Student: How can a nanobody grip a surface where charged side chains, greasy ones and exposed backbone lie side by side? That is the problem posed by our target, a TusA family sulfurtransferase from the Terrabacteria group.

The target is: MDSQSEIQQQQKSDAQIDLRGTPCPINFVKTKLYLEKMMPGEILEVWLDPGEPIEQVPDSLIVEGYQIEEIKDQSEYFVLKVRCPEMVA

The starting nanobody is: EVQLVESGGGLVQPGGSLRLSCAASGFPADLYAMSWVRQAPGKGLEWVATIQPPTQSTDYVDSVKGRFTISRDNAKKSLYLQMNSLRAEDTAVYYCAKTNGYGDEIGSRGQGTLVTVSS

Tutor: It has to cover the greasy parts while finding partners for the polar groups it buries. Every structure and binding effect here is computed, a judgment from how a structure prediction model rates the interface, and none is measured. Numbering is sequential along each chain, with no antibody scheme. Let's refer to binder residues by position and keep names like Q16 for the target.

Student: The first step is L to K at position 31 in CDR1, with Q to V at position 52 in CDR2. What happens?

Tutor: The leucine lies against I17 and Y34 and makes a backbone hydrogen bond with Q16, to which the glutamine also bonds. The pair is disfavored by the calculation, so we keep the starting design. No reliable pose emerges. Burying a charge may be costly, but either replacement could be responsible.

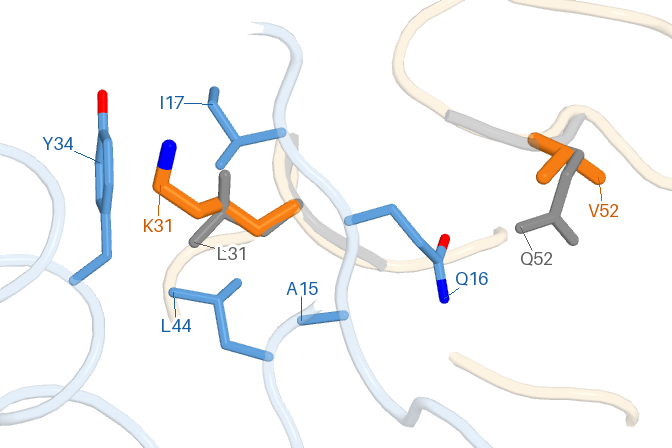
L to K at position 31 and Q to V at position 52, overlaid on the earlier pose near Q16, I17 and Y34, with old side chains gray, new ones orange and target residues blue. The close-ups each come from a single predicted structure, whose polar contacts are dashed; a bond that most other predictions lack is treated as absent in the text.

Student: What about P to V at position 54 in CDR2?

Tutor: The proline rests on D18 and W47. This replacement is predicted to be beneficial and is carried forward. Valine keeps those contacts and adds Q16 and I17, probably fitting the target strand better. Position 52 loses its hydrogen bond, while CDR3 gains bonds to S13 and D14.

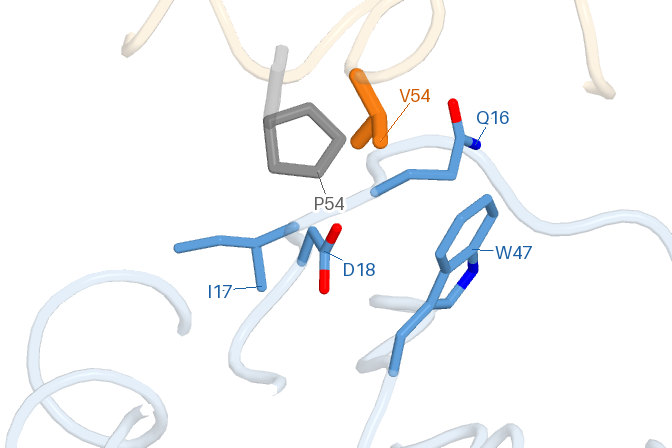
P to V at position 54, beside Q16, I17, D18 and W47.

Student: And T to S at position 50, Y to T at position 102 and G to V at position 103?

Tutor: Only the tyrosine, in CDR3, steadily engages the target, touching K12 and Q16 and hydrogen bonding to S13 and E45. The combination is strongly disfavored and dropped. Threonine at 102 only grazes K12, and position 101 loses its backbone bonds, suggesting that the loop loses its footing.

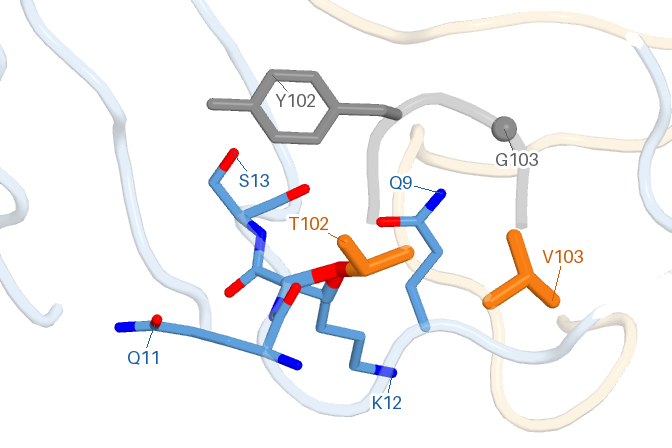
Y to T at position 102 and G to V at position 103 near K12 and S13, with the old binder overlaid on the new pose.

Student: Next come L to I at position 31, N to R at position 100 and G to L at position 101.

Tutor: The leucine touches Y34 and bonds to the Q16 backbone, the asparagine meets D14, and the glycine backbone bonds to S13 and D14. By the model, this variant is more likely to bind, making it the best design so far. Isoleucine adds A15, I17 and M38, arginine forms a salt bridge with D14, and the new leucine lies along S13 through Q16. Position 30 gains a bond to Y34, though position 102 lets go of K12 and S13. Fuller packing and charge pairing may both contribute.

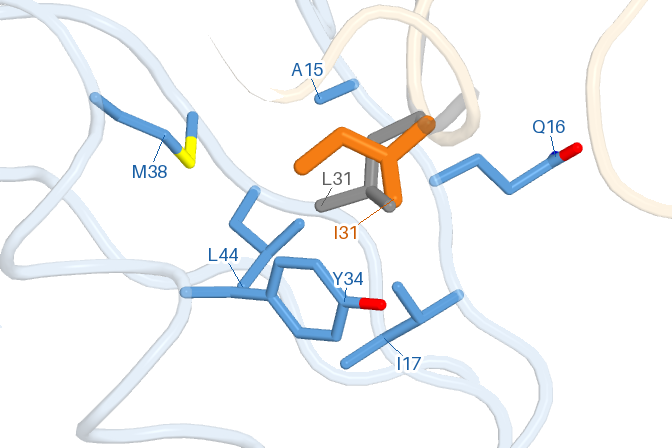
L to I at position 31, among A15, Q16, I17, Y34 and M38.

Student: What does G to T at position 103 do?

Tutor: The glycine has no lasting contact. The replacement is predicted to be neutral and is not kept. Threonine reaches K12, apparently to little advantage.

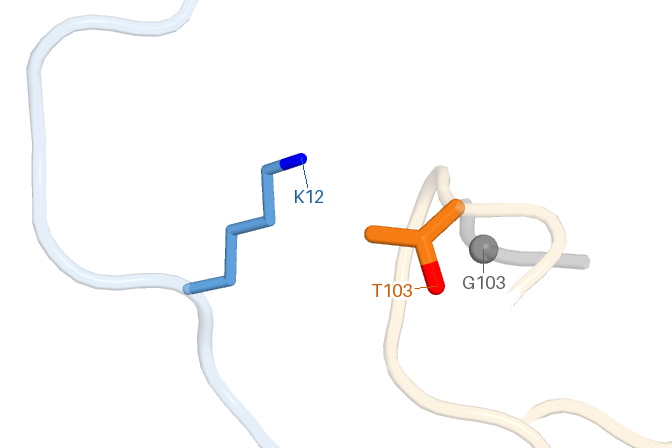
G to T at position 103, beside K12.

Student: How about D to E at position 30 with G to M at position 107?

Tutor: The aspartate, in CDR1, hydrogen bonds to Y34, while the glycine, in CDR3, has no regular partner. The calculation favors the pair, and both are kept. Glutamate retains the bond and also leans against Y34, perhaps through its extra reach. Methionine brushes D14 and E42. Their contributions cannot be separated.

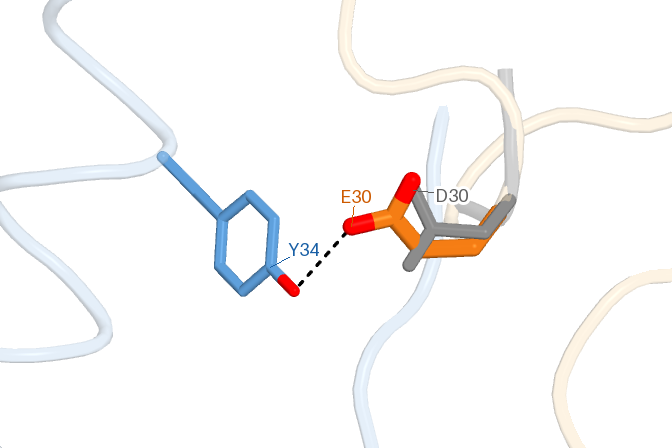
D to E at position 30, beside Y34.

Student: Then E to F at position 30?

Tutor: The glutamate both touches and bonds to Y34. Phenylalanine is predicted to be deleterious, so glutamate stays. The ring still meets Y34 but cannot supply the hydrogen bond, which suggests that the bond matters.

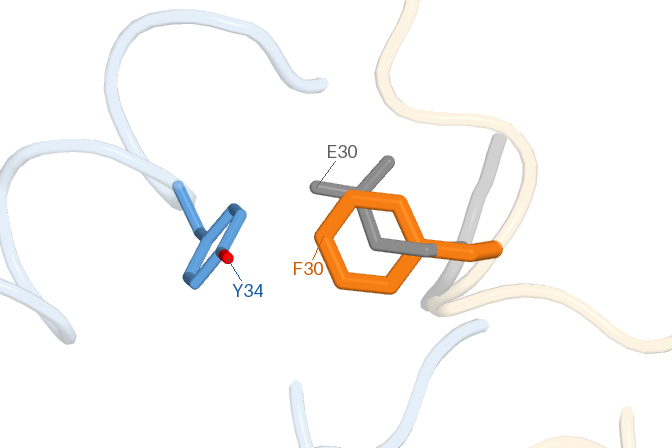
E to F at position 30, beside Y34.

Student: What of E to V at position 30 with K to Y at position 98?

Tutor: The glutamate holds Y34, and the lysine, in CDR3, forms a salt bridge with E42. This variant is much less likely to bind, by the model. Each new residue only skims its partner, so losing both polar interactions is a plausible cause.

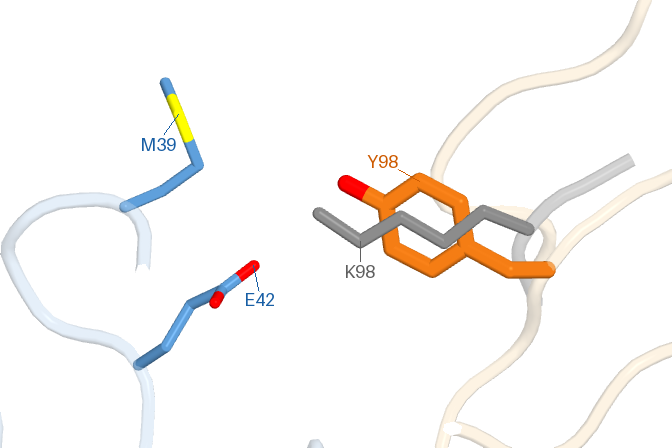
K to Y at position 98, near M39 and E42.

Student: And Y to I at position 32 in CDR1?

Tutor: The tyrosine sits against D14, A15 and E42, hydrogen bonding to E42. The calculation strongly disfavors the replacement. Isoleucine keeps only A15, and position 31 loses M38. The ring's reach and its hydroxyl probably both count.

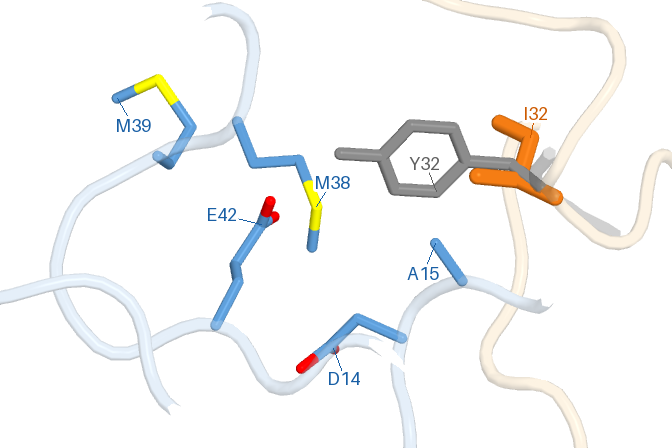
Y to I at position 32, near D14, A15, M38 and E42.

Student: What if we go back, V to P at position 54?

Tutor: The valine covers Q16, I17, D18 and W47. Reverting is predicted to be strongly deleterious. Proline retains all but I17, which supports the idea that fuller contact with this strand is valine's advantage.

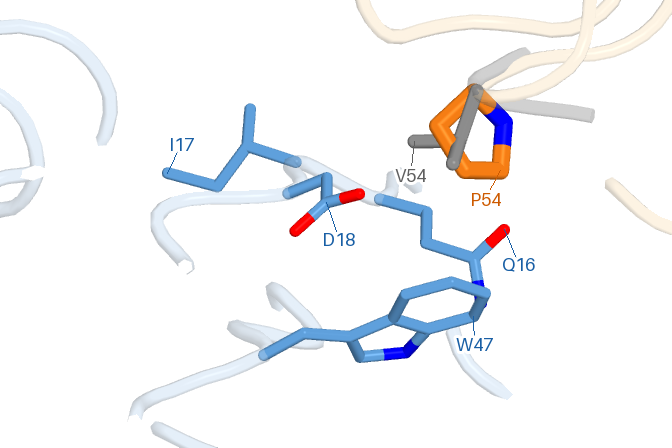
V to P at position 54, beside Q16, I17, D18 and W47.

Student: Or V to Q at position 54 with L to N at position 101?

Tutor: The valine has those same contacts, and the leucine spans S13 through Q16, bonding to the S13 backbone. The pair is heavily disfavored. Glutamine keeps valine's partners, but asparagine offers only a hydrogen bond to S13. Giving up nonpolar packing at either site could explain it.

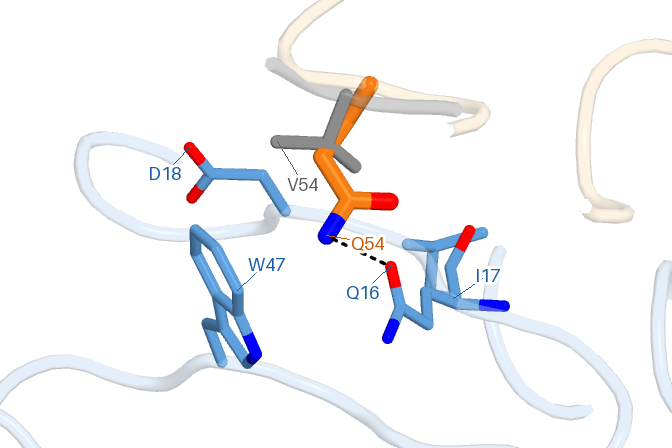
V to Q at position 54, beside Q16, I17, D18 and W47.

Student: Suppose we take I to L at position 31, R to N at position 100 and M to G at position 107.

Tutor: The isoleucine nestles among A15, I17, Y34 and M38, the arginine pairs with D14, and the methionine grazes D14 and E42. Together the reversions are predicted to be deleterious. Leucine misses A15 and M38, asparagine makes only faint contacts, and glycine has no steady ones. A new salt bridge from position 104 to K12 apparently cannot compensate.

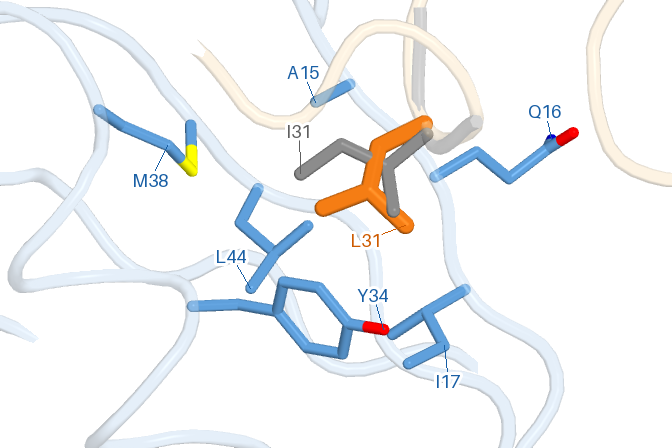
I to L at position 31, among A15, Q16, I17, Y34 and M38.

Student: What about P to S at position 28, L to W at position 101 and M to H at position 107?

Tutor: The proline, in CDR1, rests on Y34 and K37, the leucine follows S13 through Q16, and the methionine is peripheral. The model rates this variant less likely to bind. Serine loses K37, tryptophan meets K12 and Q16 without the S13 backbone bond, and histidine stays peripheral. Either loss may contribute.

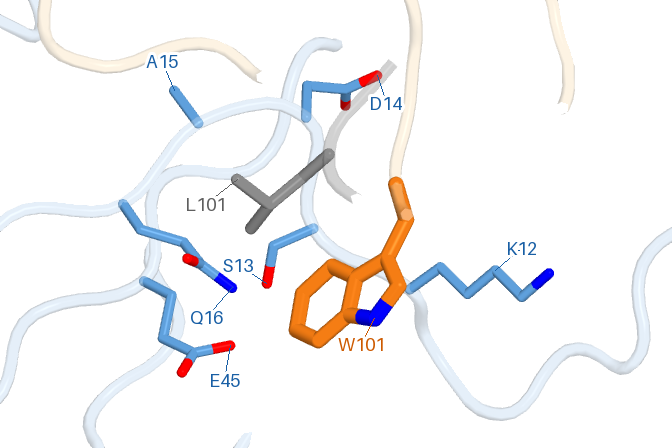
L to W at position 101, near K12 through Q16 and E45.

Student: And Y to W at position 32, P to V at position 53 and K to N at position 98?

Tutor: The tyrosine and lysine both hold E42, while the proline, in CDR2, touches Q16. This step is strongly disfavored by the calculation. There is no trustworthy pose, so disruption around E42 is only a guess.

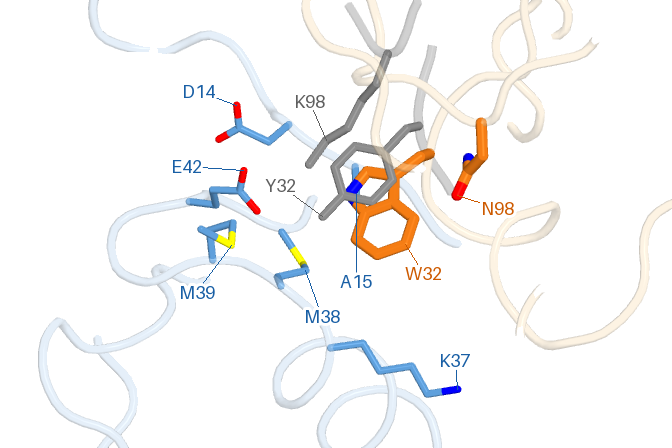
Y to W at position 32 and K to N at position 98, near D14, A15, M38 and E42.

Student: How does P to W at position 28 fare?

Tutor: The proline contacts Y34 and K37. Its replacement is disfavored. Tryptophan touches the same residues, so the contacts do not explain the result.

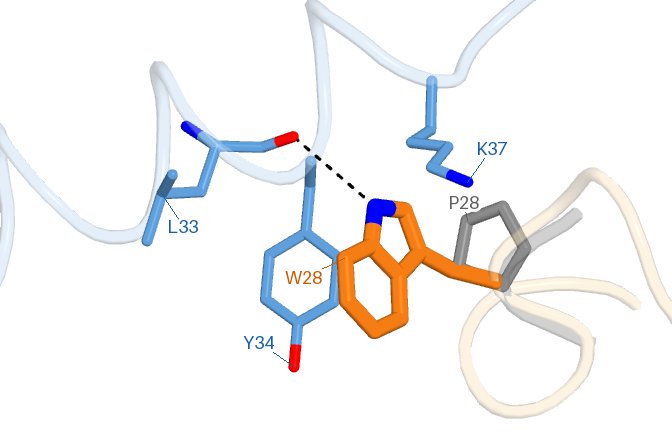
P to W at position 28, near L33, Y34 and K37.

Student: And Y to E at position 32?

Tutor: The tyrosine lies against D14 and A15 and bonds to E42. With glutamate, the design is far less likely to bind, by the model. No dependable pose results, but repulsion from the acidic D14 and E42 is a reasonable inference.

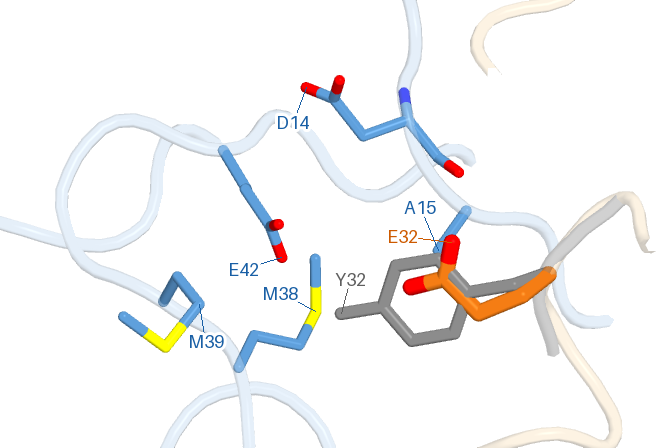
Y to E at position 32, overlaid on the earlier pose near D14, A15 and E42.

Student: What about K to P at position 98 with R to T at position 100?

Tutor: The lysine pairs with E42 and the arginine with D14. This step is predicted to be deleterious. Proline makes no stable contact and threonine just brushes S13 and D14, so the missing salt bridges are the likely cost.

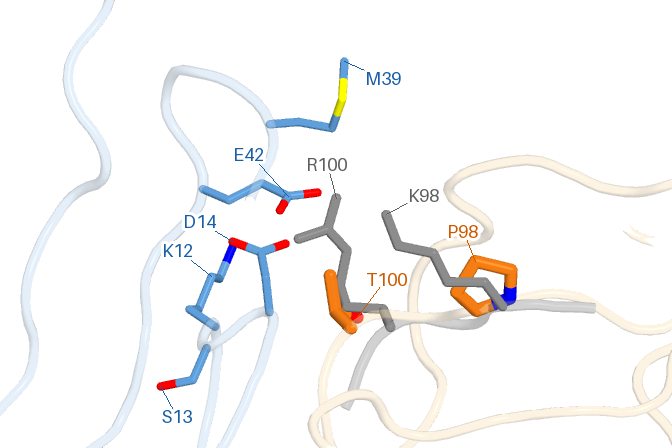
K to P at position 98 and R to T at position 100, near S13, D14 and E42.

Student: Then P to L at position 28 with P to G at position 53?

Tutor: The first proline meets Y34 and K37, the second Q16. The calculation heavily disfavors the pair. Leucine keeps only Y34, glycine leaves Q16, and position 30 loses its hydrogen bond, although position 55 gains W47. The prolines may help hold their loops in shape.

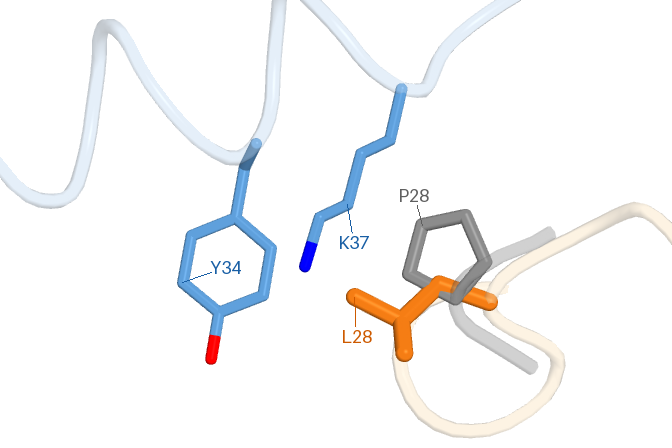
P to L at position 28, beside Y34 and K37.

Student: And P to L at position 53 alone?

Tutor: The proline rests on Q16. Leucine is predicted to be strongly deleterious. It hardly reaches Q16, although the backbone at position 54 gains a bond there. Proline's compact, rigid ring seems to suit this spot.

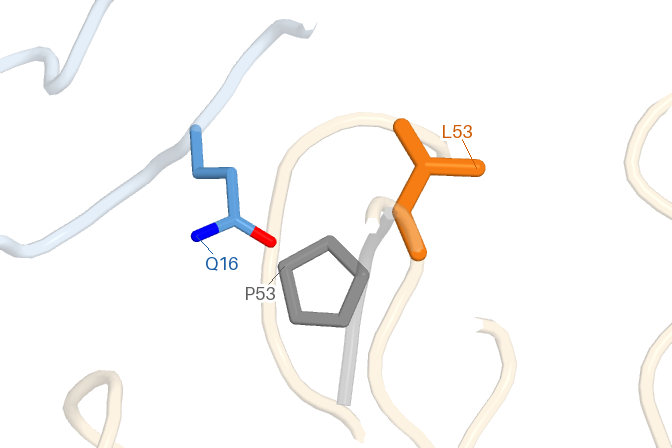
P to L at position 53, beside Q16.

Student: Which design is best overall?

Tutor: The one from the sixth step, with glutamate at position 30, isoleucine at 31, valine at 54, arginine at 100, leucine at 101 and methionine at 107. The calculation strongly favors it over the start, though its predicted interface is only moderately confident.

Its sequence is: EVQLVESGGGLVQPGGSLRLSCAASGFPAEIYAMSWVRQAPGKGLEWVATIQPVTQSTDYVDSVKGRFTISRDNAKKSLYLQMNSLRAEDTAVYYCAKTRLYGDEIMSRGQGTLVTVSS

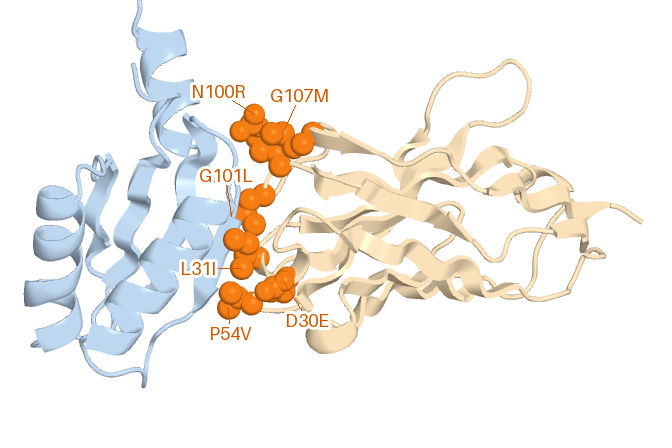
The whole final complex, with the target pale blue, the binder pale orange and side chains that differ from the start as orange spheres.

Student: So what does this target want from a binder?

Tutor: The predictions favor branched nonpolar side chains along S13 through D18: valine at position 54, and isoleucine at 31 and leucine at 101, whose backbones also bond to the target's. Around them they favor matched polar partners, with tyrosine at 32 and lysine at 98 for E42, arginine at 100 for D14, and glutamate at 30 for Y34. Prolines are preferred at 28 and 53. Single replacements support the choices at 28, 30, 32, 53 and 54, while the others rest on combined changes. By the model, avoid an acid or a short aliphatic residue at 32, giving up the salt bridges or CDR3's backbone bonds, and assuming that a larger ring will pack better.